# Side chains at the interface of a minibinder and a MarR regulator

A phenylalanine on the first helix of the target offered a broad aromatic face beside a run of leucines. The target was a MarR family transcriptional regulator for hemolysin from Paracoccus, and its partner was a 69-residue minibinder with three helices. All structures and binding effects described here were computed, not measured.

Target sequence: MPDQSPIAATLFRLLKELRSNYDEQVRELGLSFSRARVLSALMRHEGGTQAELAQAMGIEAPSLKRQLDLLEAEGLVERRGLPGDARKRALFLTAQARALPITGYMDSIHEKLVEGFTPEEQARLHDALKRLADNAARMNQK

Starting binder: PSPGDRLIRRLFAQPSTILDAIFRASYQILKVGIAEAERQGRRGRRAERRLRRIARDVLEFIFDDYGVN

Predicted starting complex, target first:
Amino acid sequence: MPDQSPIAATLFRLLKELRSNYDEQVRELGLSFSRARVLSALMRHEGGTQAELAQAMGIEAPSLKRQLDLLEAEGLVERRGLPGDARKRALFLTAQARALPITGYMDSIHEKLVEGFTPEEQARLHDALKRLADNAARMNQK
Amino acid sequence: PSPGDRLIRRLFAQPSTILDAIFRASYQILKVGIAEAERQGRRGRRAERRLRRIARDVLEFIFDDYGVN
């Protein structure tokens, strides 16, 4: 699948357009794309642990920890003790974070990307992309 | 495996959204293309440089503070 493949060319163009949209909409606010992803995911999963949020985002927990620490230091995320087990910490957005336009940005762009697709079409697209990535990953393993 | 390979594997092992699936698929396809360009030796060097630049741009967009090479 060289860079001359129609599928590859379409994907690379899509990535370029997504980067341009991000630069126009949210970079001026001083938040990176990766932190925007965390805030958006947390809005959907408030009250869960770091491990649960990482699972919901489909990433490994150590990769998430550094981003959460930075967000907490900036006053955008807070950790609260859970009832019945103060050692477990639940993650919440602060009022400051909720006021930022970015917290809904990732959900908005997902909705706009699939506008006009039925839920069935969206499921097929998601599956096709996963299968494509798996096929490519097998080629990379030799 | 490259540092970018490990980062993508850790962060997109189970993509939950279409957007994350796009990122994972694109990165894996870039790896396939880079490996093919490497096998072509001198003939593939220009394509290799181009594809590595695209892969770096993708990682920098997704991971702004990971120090990827």
């Amino acid at each position: 699948m060289p860079d001359q493949s129609p599928i590859a060319a379409t994907l690379f163009r899509l990535l370029k357009e997504l980067r341009s949209n991000y630069d126009e909409q949210v970079r001026e606010l001083g938040l990176s794309f990766s932190r925007a992803r965390v805030l958006s995911a947390l809005m959907r999963h408030e009250g869960g642990t770091q491990a649960e949020l990482a699972q919901a985002m489909g990433i490994e927990a150590p990769s998430l920890k550094r981003q959460l620490d930075l967000l907490e230091a900036e006053g955008l995320v807070e950790r609260r003790g859970l009832p019945g087990d103060a050692r477990k910490r639940a993650l919440f957005l602060t009022a400051q974070a909720r006021a930022l336009p970015i917290t809904g940005y990732m959900d908005s762009i997902h909705e706009k990307l699939v506008e006009g697709f039925t839920p069935e079409e969206q499921a097929r697209l998601h599956d096709a992309l996963k299968r494509l990535a798996d096929n490519a990953a097998r080629m990379n393993q030799k | 495996p490259s540092p970018g390979d490990r980062l993508i594997r850790r962060l997109f092992a189970q993509p939950s959204t279409i957007l994350d699936a796009i990122f994972r698929a694109s990165y894996q396809i870039l790896k396939v293309g880079i490996a093919e360009a490497e096998r072509q030796g001198r003939r593939g060097r220009r394509a290799e440089r181009r594809l590595r630049r695209i892969a770096r741009d993708v990682l920098e967009f997704i991971f702004d503070d990971y120090g990827v090479n």

Initially, the binder's second helix supplied most of the contacts, laying Leu30 against that phenylalanine, target Phe12, and Ile22 and Phe23 against target leucines. Each mutation was made in the best design so far, the incumbent, and judged against it.

## Trial 1: p.Ala25Trp

Binder Ala25, in the second helix, rested against target Ala133. With tryptophan there, predicted binding was far weaker. No reliable pose emerged, but the likely explanation was steric: alanine lets helices approach closely, leaving little room for an indole ring.

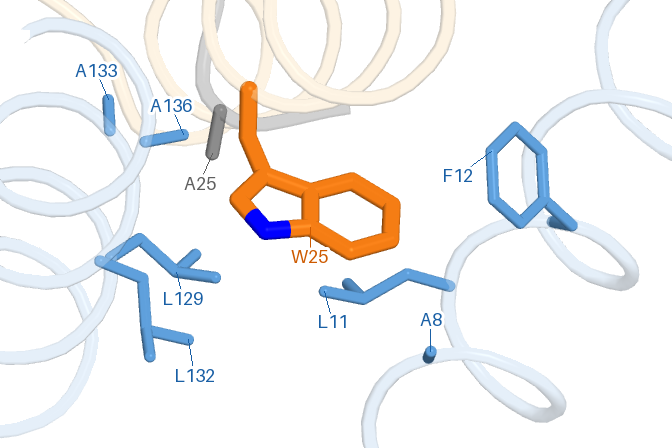
The p.Ala25Trp site, with the old side chain in gray, the new one in orange, and target residues including Leu129, Ala133 and Ala136 in blue. Only one of the repeated predictions is pictured each time, with dashes for its possible hydrogen bonds; the text goes by what most predictions agree on, which may be fewer bonds.

## Trial 2: p.Phe63Arg

Phe63, in the binder's third helix, had no persistent target partner. Arginine brought a large predicted gain, and this variant became the incumbent. Its backbone hydrogen-bonded to target Ser34, while binder Arg10, Leu11 and Ile54 gained contacts with target Ser63, Arg37 and Phe12, respectively. A backbone bond does not require arginine, so the benefit may have come indirectly from replacing an unused hydrophobic ring with a water-compatible group.

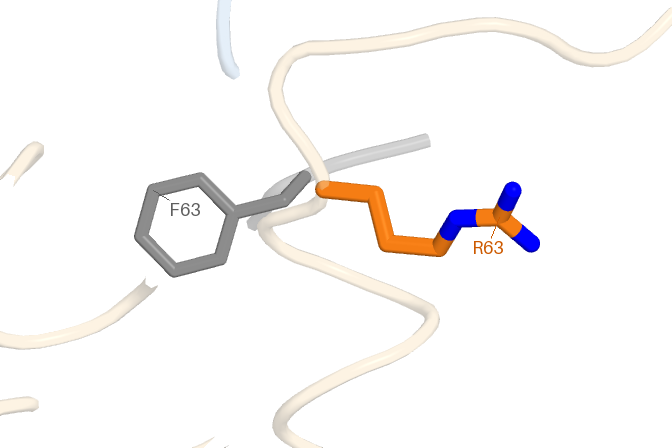
The p.Phe63Arg site, with no target residue near enough to be drawn.

## Trial 3: p.Ala13Asn

Ala13, in the loop after the binder's first helix, shared a backbone-to-backbone hydrogen bond with target Gly58. Asparagine left predicted binding essentially unchanged and was not kept. The bond persisted, as might be expected of an interaction involving neither side chain.

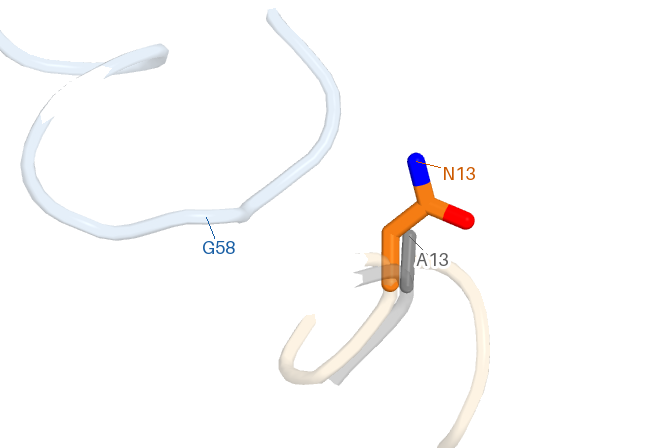
The p.Ala13Asn mutation beside target Gly58.

## Trial 4: p.Ala37Ile

Binder Ala37 sat in the second helix without steadily touching the target. Isoleucine was computed to be strongly unfavorable. It reached target Met1, but binder Leu19, Arg63 and Asp64 lost contacts with target Phe33, Ser34 and Ser63, respectively. The bulkier, branched side chain may have disturbed helix packing, with effects well beyond its neighbors.

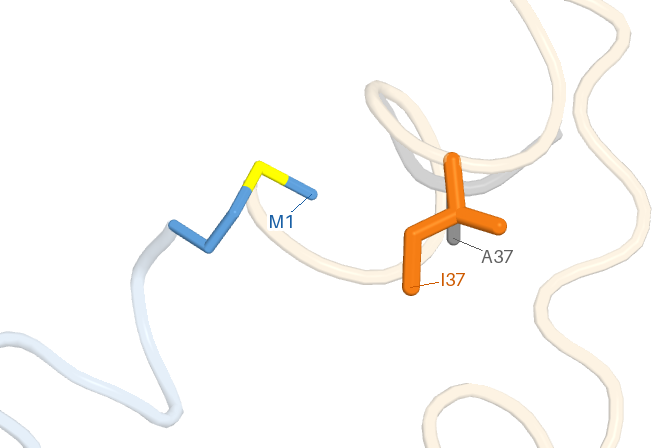
The p.Ala37Ile mutation beside target Met1.

## Trial 5: p.Gln40Val

Farther along that helix, binder Gln40 also lacked a regular target contact. Valine made no appreciable difference to predicted binding, and the incumbent stayed. It found no partner either, suggesting that this position mattered little to the interface.

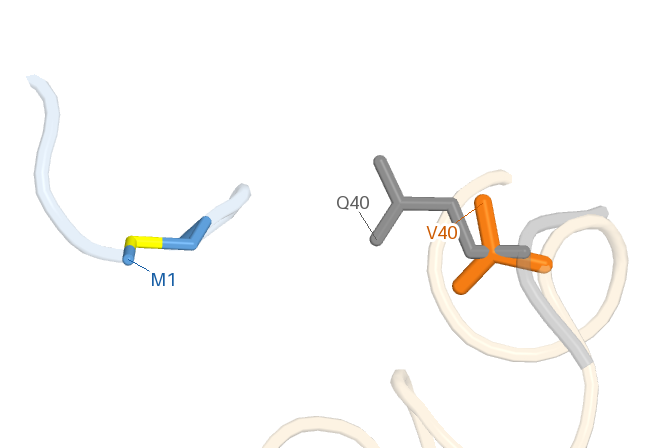
The p.Gln40Val site, shown with target Met1.

## Trial 6: p.Gln14Asp

Gln14, in the binder's loop, lay against target Gly58, their backbones hydrogen-bonded. Aspartate was computed to be about neutral and was not adopted. It preserved the bond and added a salt bridge to target Lys130, while binder Tyr66 left target Arg35. Exposed charges already interact well with water, so pairing them may have offered little.

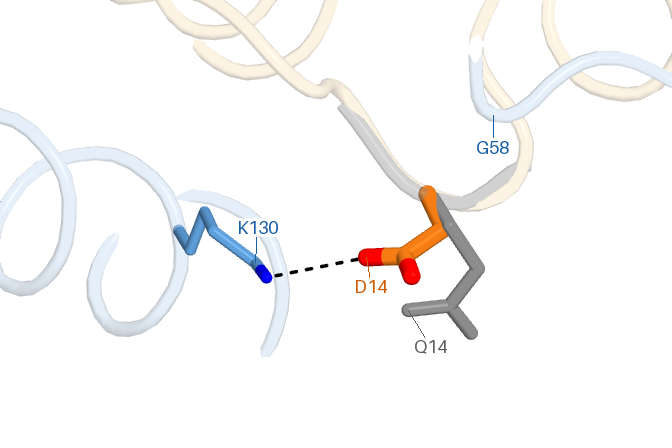
The p.Gln14Asp mutation with target Gly58 and Lys130.

## Trial 7: p.Lys31Glu

Binder Lys31, in the second helix, leaned on target Asn140. Reversing its charge was predicted to impair binding. Glutamate only grazed Asn140, and the hydrogen bonds from binder Arg63 and Asp64 disappeared. Lysine's longer hydrocarbon stem probably made the better contact, although charge could also have mattered.

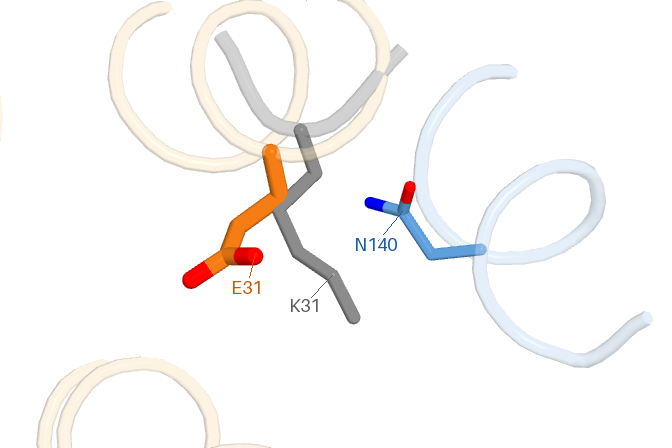
The p.Lys31Glu mutation beside target Asn140.

## Trial 8: p.Thr17Tyr

Thr17, just before the binder's second helix, brushed target His126. Predicted binding was weaker with tyrosine. The ring made only glancing contact with target Ala56 and His126, and the binder shifted, trading contacts made by its Arg10 and Leu11 for others. The extra bulk apparently found no pocket to fill.

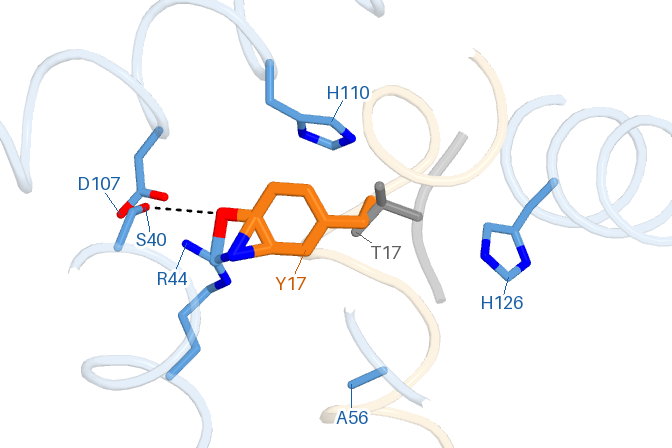
The p.Thr17Tyr site among target residues including Ala56, His110 and His126.

## Trial 9: p.Ile18Ser

At the start of the second helix, binder Ile18 nestled against target Gln122, Leu125 and His126. The modelled interface deteriorated with serine, which scarcely reached target Gln122, His126 and Leu129. A small polar group presumably could not cover the surface that isoleucine had buried.

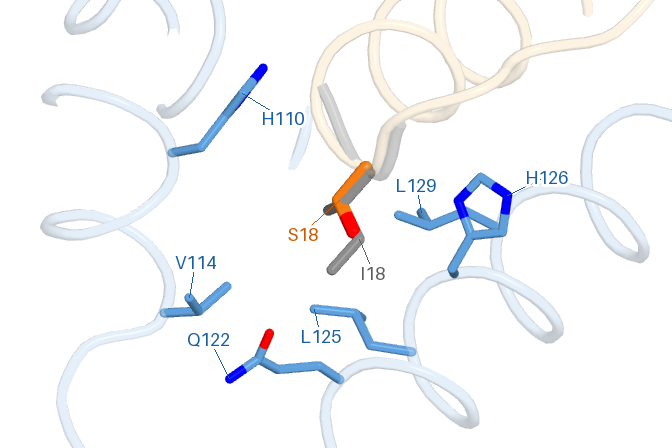
The p.Ile18Ser site with target residues including Gln122, Leu125, His126 and Leu129.

## Trial 10: p.Asp64Lys

Binder Asp64, in the third helix, hydrogen-bonded to target Ser63 and touched target Gln67. Lysine produced neither a clear predicted gain nor a loss, so the incumbent remained. In a shifted pose, it lay against target Tyr22 and Phe33 and paired with Asp23, but also approached the target's positive Arg19. That repulsion, together with lost contacts from the binder's first helix, may have offset the additions.

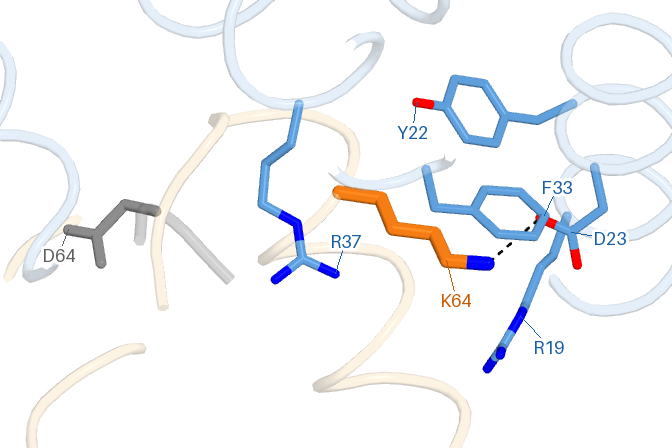
The p.Asp64Lys mutation near target Arg19, Tyr22, Asp23 and Phe33, with the old binder superimposed on the new pose.

## Trial 11: p.Leu51Lys

Leu51, in the binder's third helix, contacted target Asp3 and Phe12. Lysine caused a large predicted loss, and the binder could no longer be placed with confidence. Although lysine might have paired with the aspartate, burying its charge beside the aromatic ring was probably too costly.

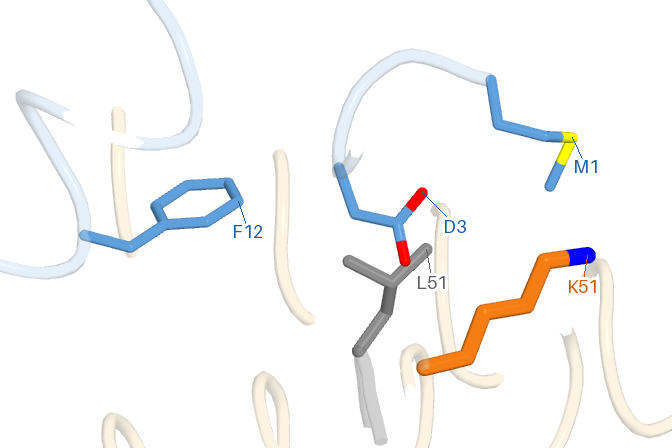
The p.Leu51Lys variant overlaid on the earlier pose, with target Met1, Asp3 and Phe12.

## Trial 12: p.Leu11Phe

Binder Leu11, in the first helix, hydrogen-bonded through its backbone to target Arg37. Phenylalanine was computed to be unfavorable. It retained that bond and added packing against target Ile59 and Ser63, yet binder Ala13, Arg63 and Asp64 lost hydrogen bonds. Accommodating the ring seemed to cost more than its contacts returned.

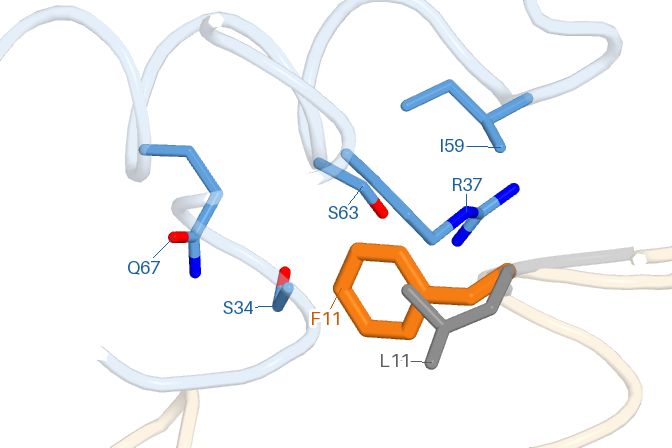
The p.Leu11Phe site with target residues including Arg37, Ile59 and Ser63.

## Trial 13: p.Asp64His

Binder Asp64, still in contact with target Ser63 and Gln67, was next replaced by histidine. Predicted binding held about level, and aspartate stayed. The binder shifted, setting histidine against target Tyr22, Ala36 and Arg37, with hydrogen bonds to that tyrosine and the backbone of target Phe33. As with lysine, binder Arg10 and Leu11 lost contacts, suggesting an even exchange.

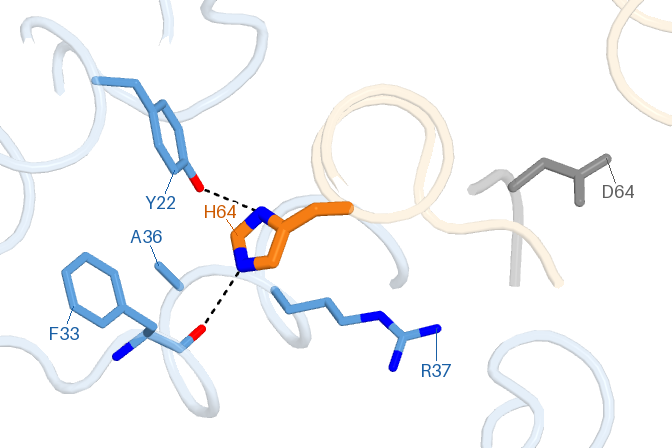
The p.Asp64His mutation near target Tyr22, Phe33, Ala36 and Arg37, with the old binder superimposed on the new pose.

## Trial 14: p.Arg50Ala

Arg50, in the binder's third helix, formed a salt bridge with target Asp3. Shortening it to alanine was predicted to impair binding. Alanine had no lasting target contact, and binder Leu51 and Ile54 parted from target Asp3 and Phe12, respectively. The bridge may therefore have helped hold the neighboring hydrophobic residues in place.

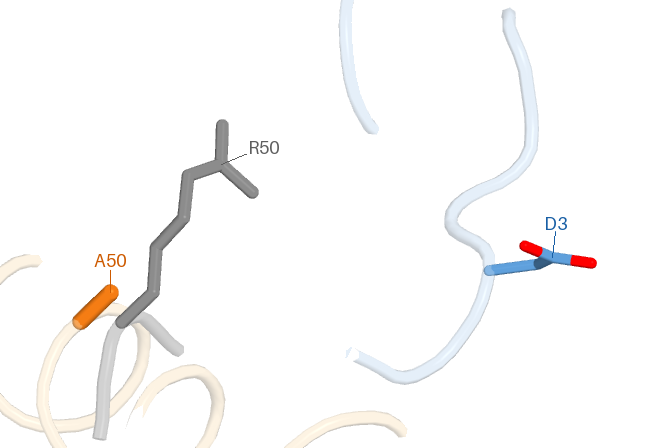
The p.Arg50Ala mutation beside target Asp3.

## Trial 15: p.Asp65Leu

Near the end of the third helix, binder Asp65 made only marginal contact with target Arg66. With leucine, the modelled interface improved greatly, giving a new incumbent. The pose shifted, and leucine settled against target Tyr22 and Tyr105. Binder Ile22 and Val58 gained packing on target Leu15, while the binder's first helix gave up earlier contacts. A nonpolar side chain likely suited the tyrosine rings better than a carboxylate, favoring this new arrangement.

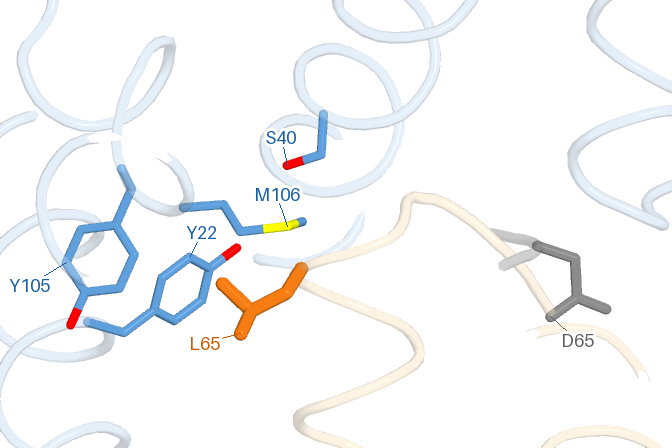
The p.Asp65Leu mutation near target Tyr22, Ser40, Tyr105 and Met106, with the old binder superimposed on the new pose.

## Trial 16: p.Leu65Phe

Binder Leu65, now against target Tyr22 and Tyr105, was exchanged for phenylalanine. Predicted binding was much the same, and leucine was retained. The ring met target Met106 and Ile109, and the residue's backbone hydrogen-bonded to target Arg44, but binder Tyr66 lost its own contact with Met106. This patch appeared to accept hydrophobic groups of either shape.

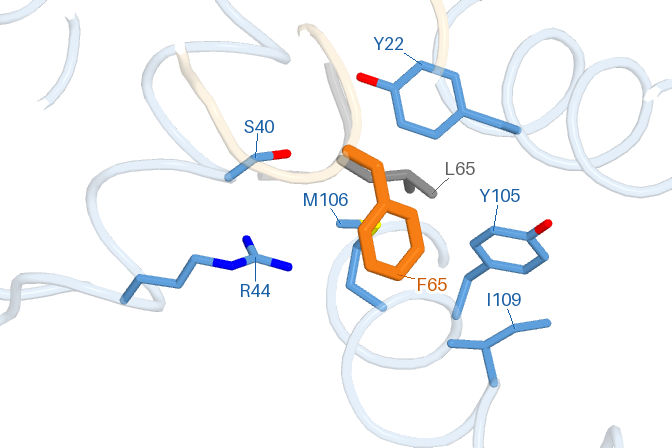
The p.Leu65Phe site with target residues including Tyr22, Tyr105, Met106 and Ile109.

## What this target wanted from a binder

The best design came from trial 15 and carried p.Phe63Arg and p.Asp65Leu. Its predicted binding was far stronger than that of the starting binder, and its interface was modelled with confidence.

Final binder: PSPGDRLIRRLFAQPSTILDAIFRASYQILKVGIAEAERQGRRGRRAERRLRRIARDVLEFIRDLYGVN

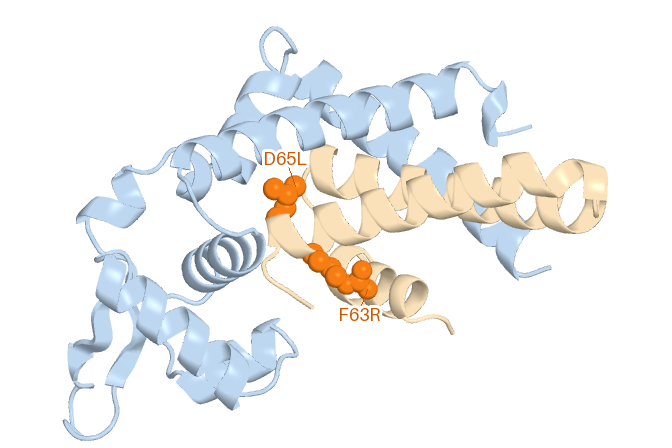
The whole final complex, with the target in pale blue, the binder in pale orange, and side chains that differ from the start as orange spheres.

The predictions favored a largely hydrophobic interface carried by the binder's second and third helices. They preferred substantial nonpolar side chains at binder positions 18 and 51, small alanines at 25 and 37, and leucine or phenylalanine at 65, near target Tyr105 and Met106. Binder Ile22, Phe23, Leu30, Ile54, Val58 and Phe61 covered the target helix from Phe12 to Tyr22, though none was tested individually.

Around this core, the predictions favored binder Arg50 opposite target Asp3, lysine over glutamate at binder position 31, and arginine over phenylalanine at 63. Positions 13, 14, 40 and 64 tolerated the substitutions tried, although binder Asp64 was not retested once it formed salt bridges with target Arg19 and Arg37 in the final pose.

The changes computed to be worth avoiding were added bulk at binder positions 11, 17, 25 and 37, a small polar residue at 18, removal of the arginine at 50, and a positive charge at 51. A new contact was no guarantee of a predicted gain, since it could come at the expense of others across the interface.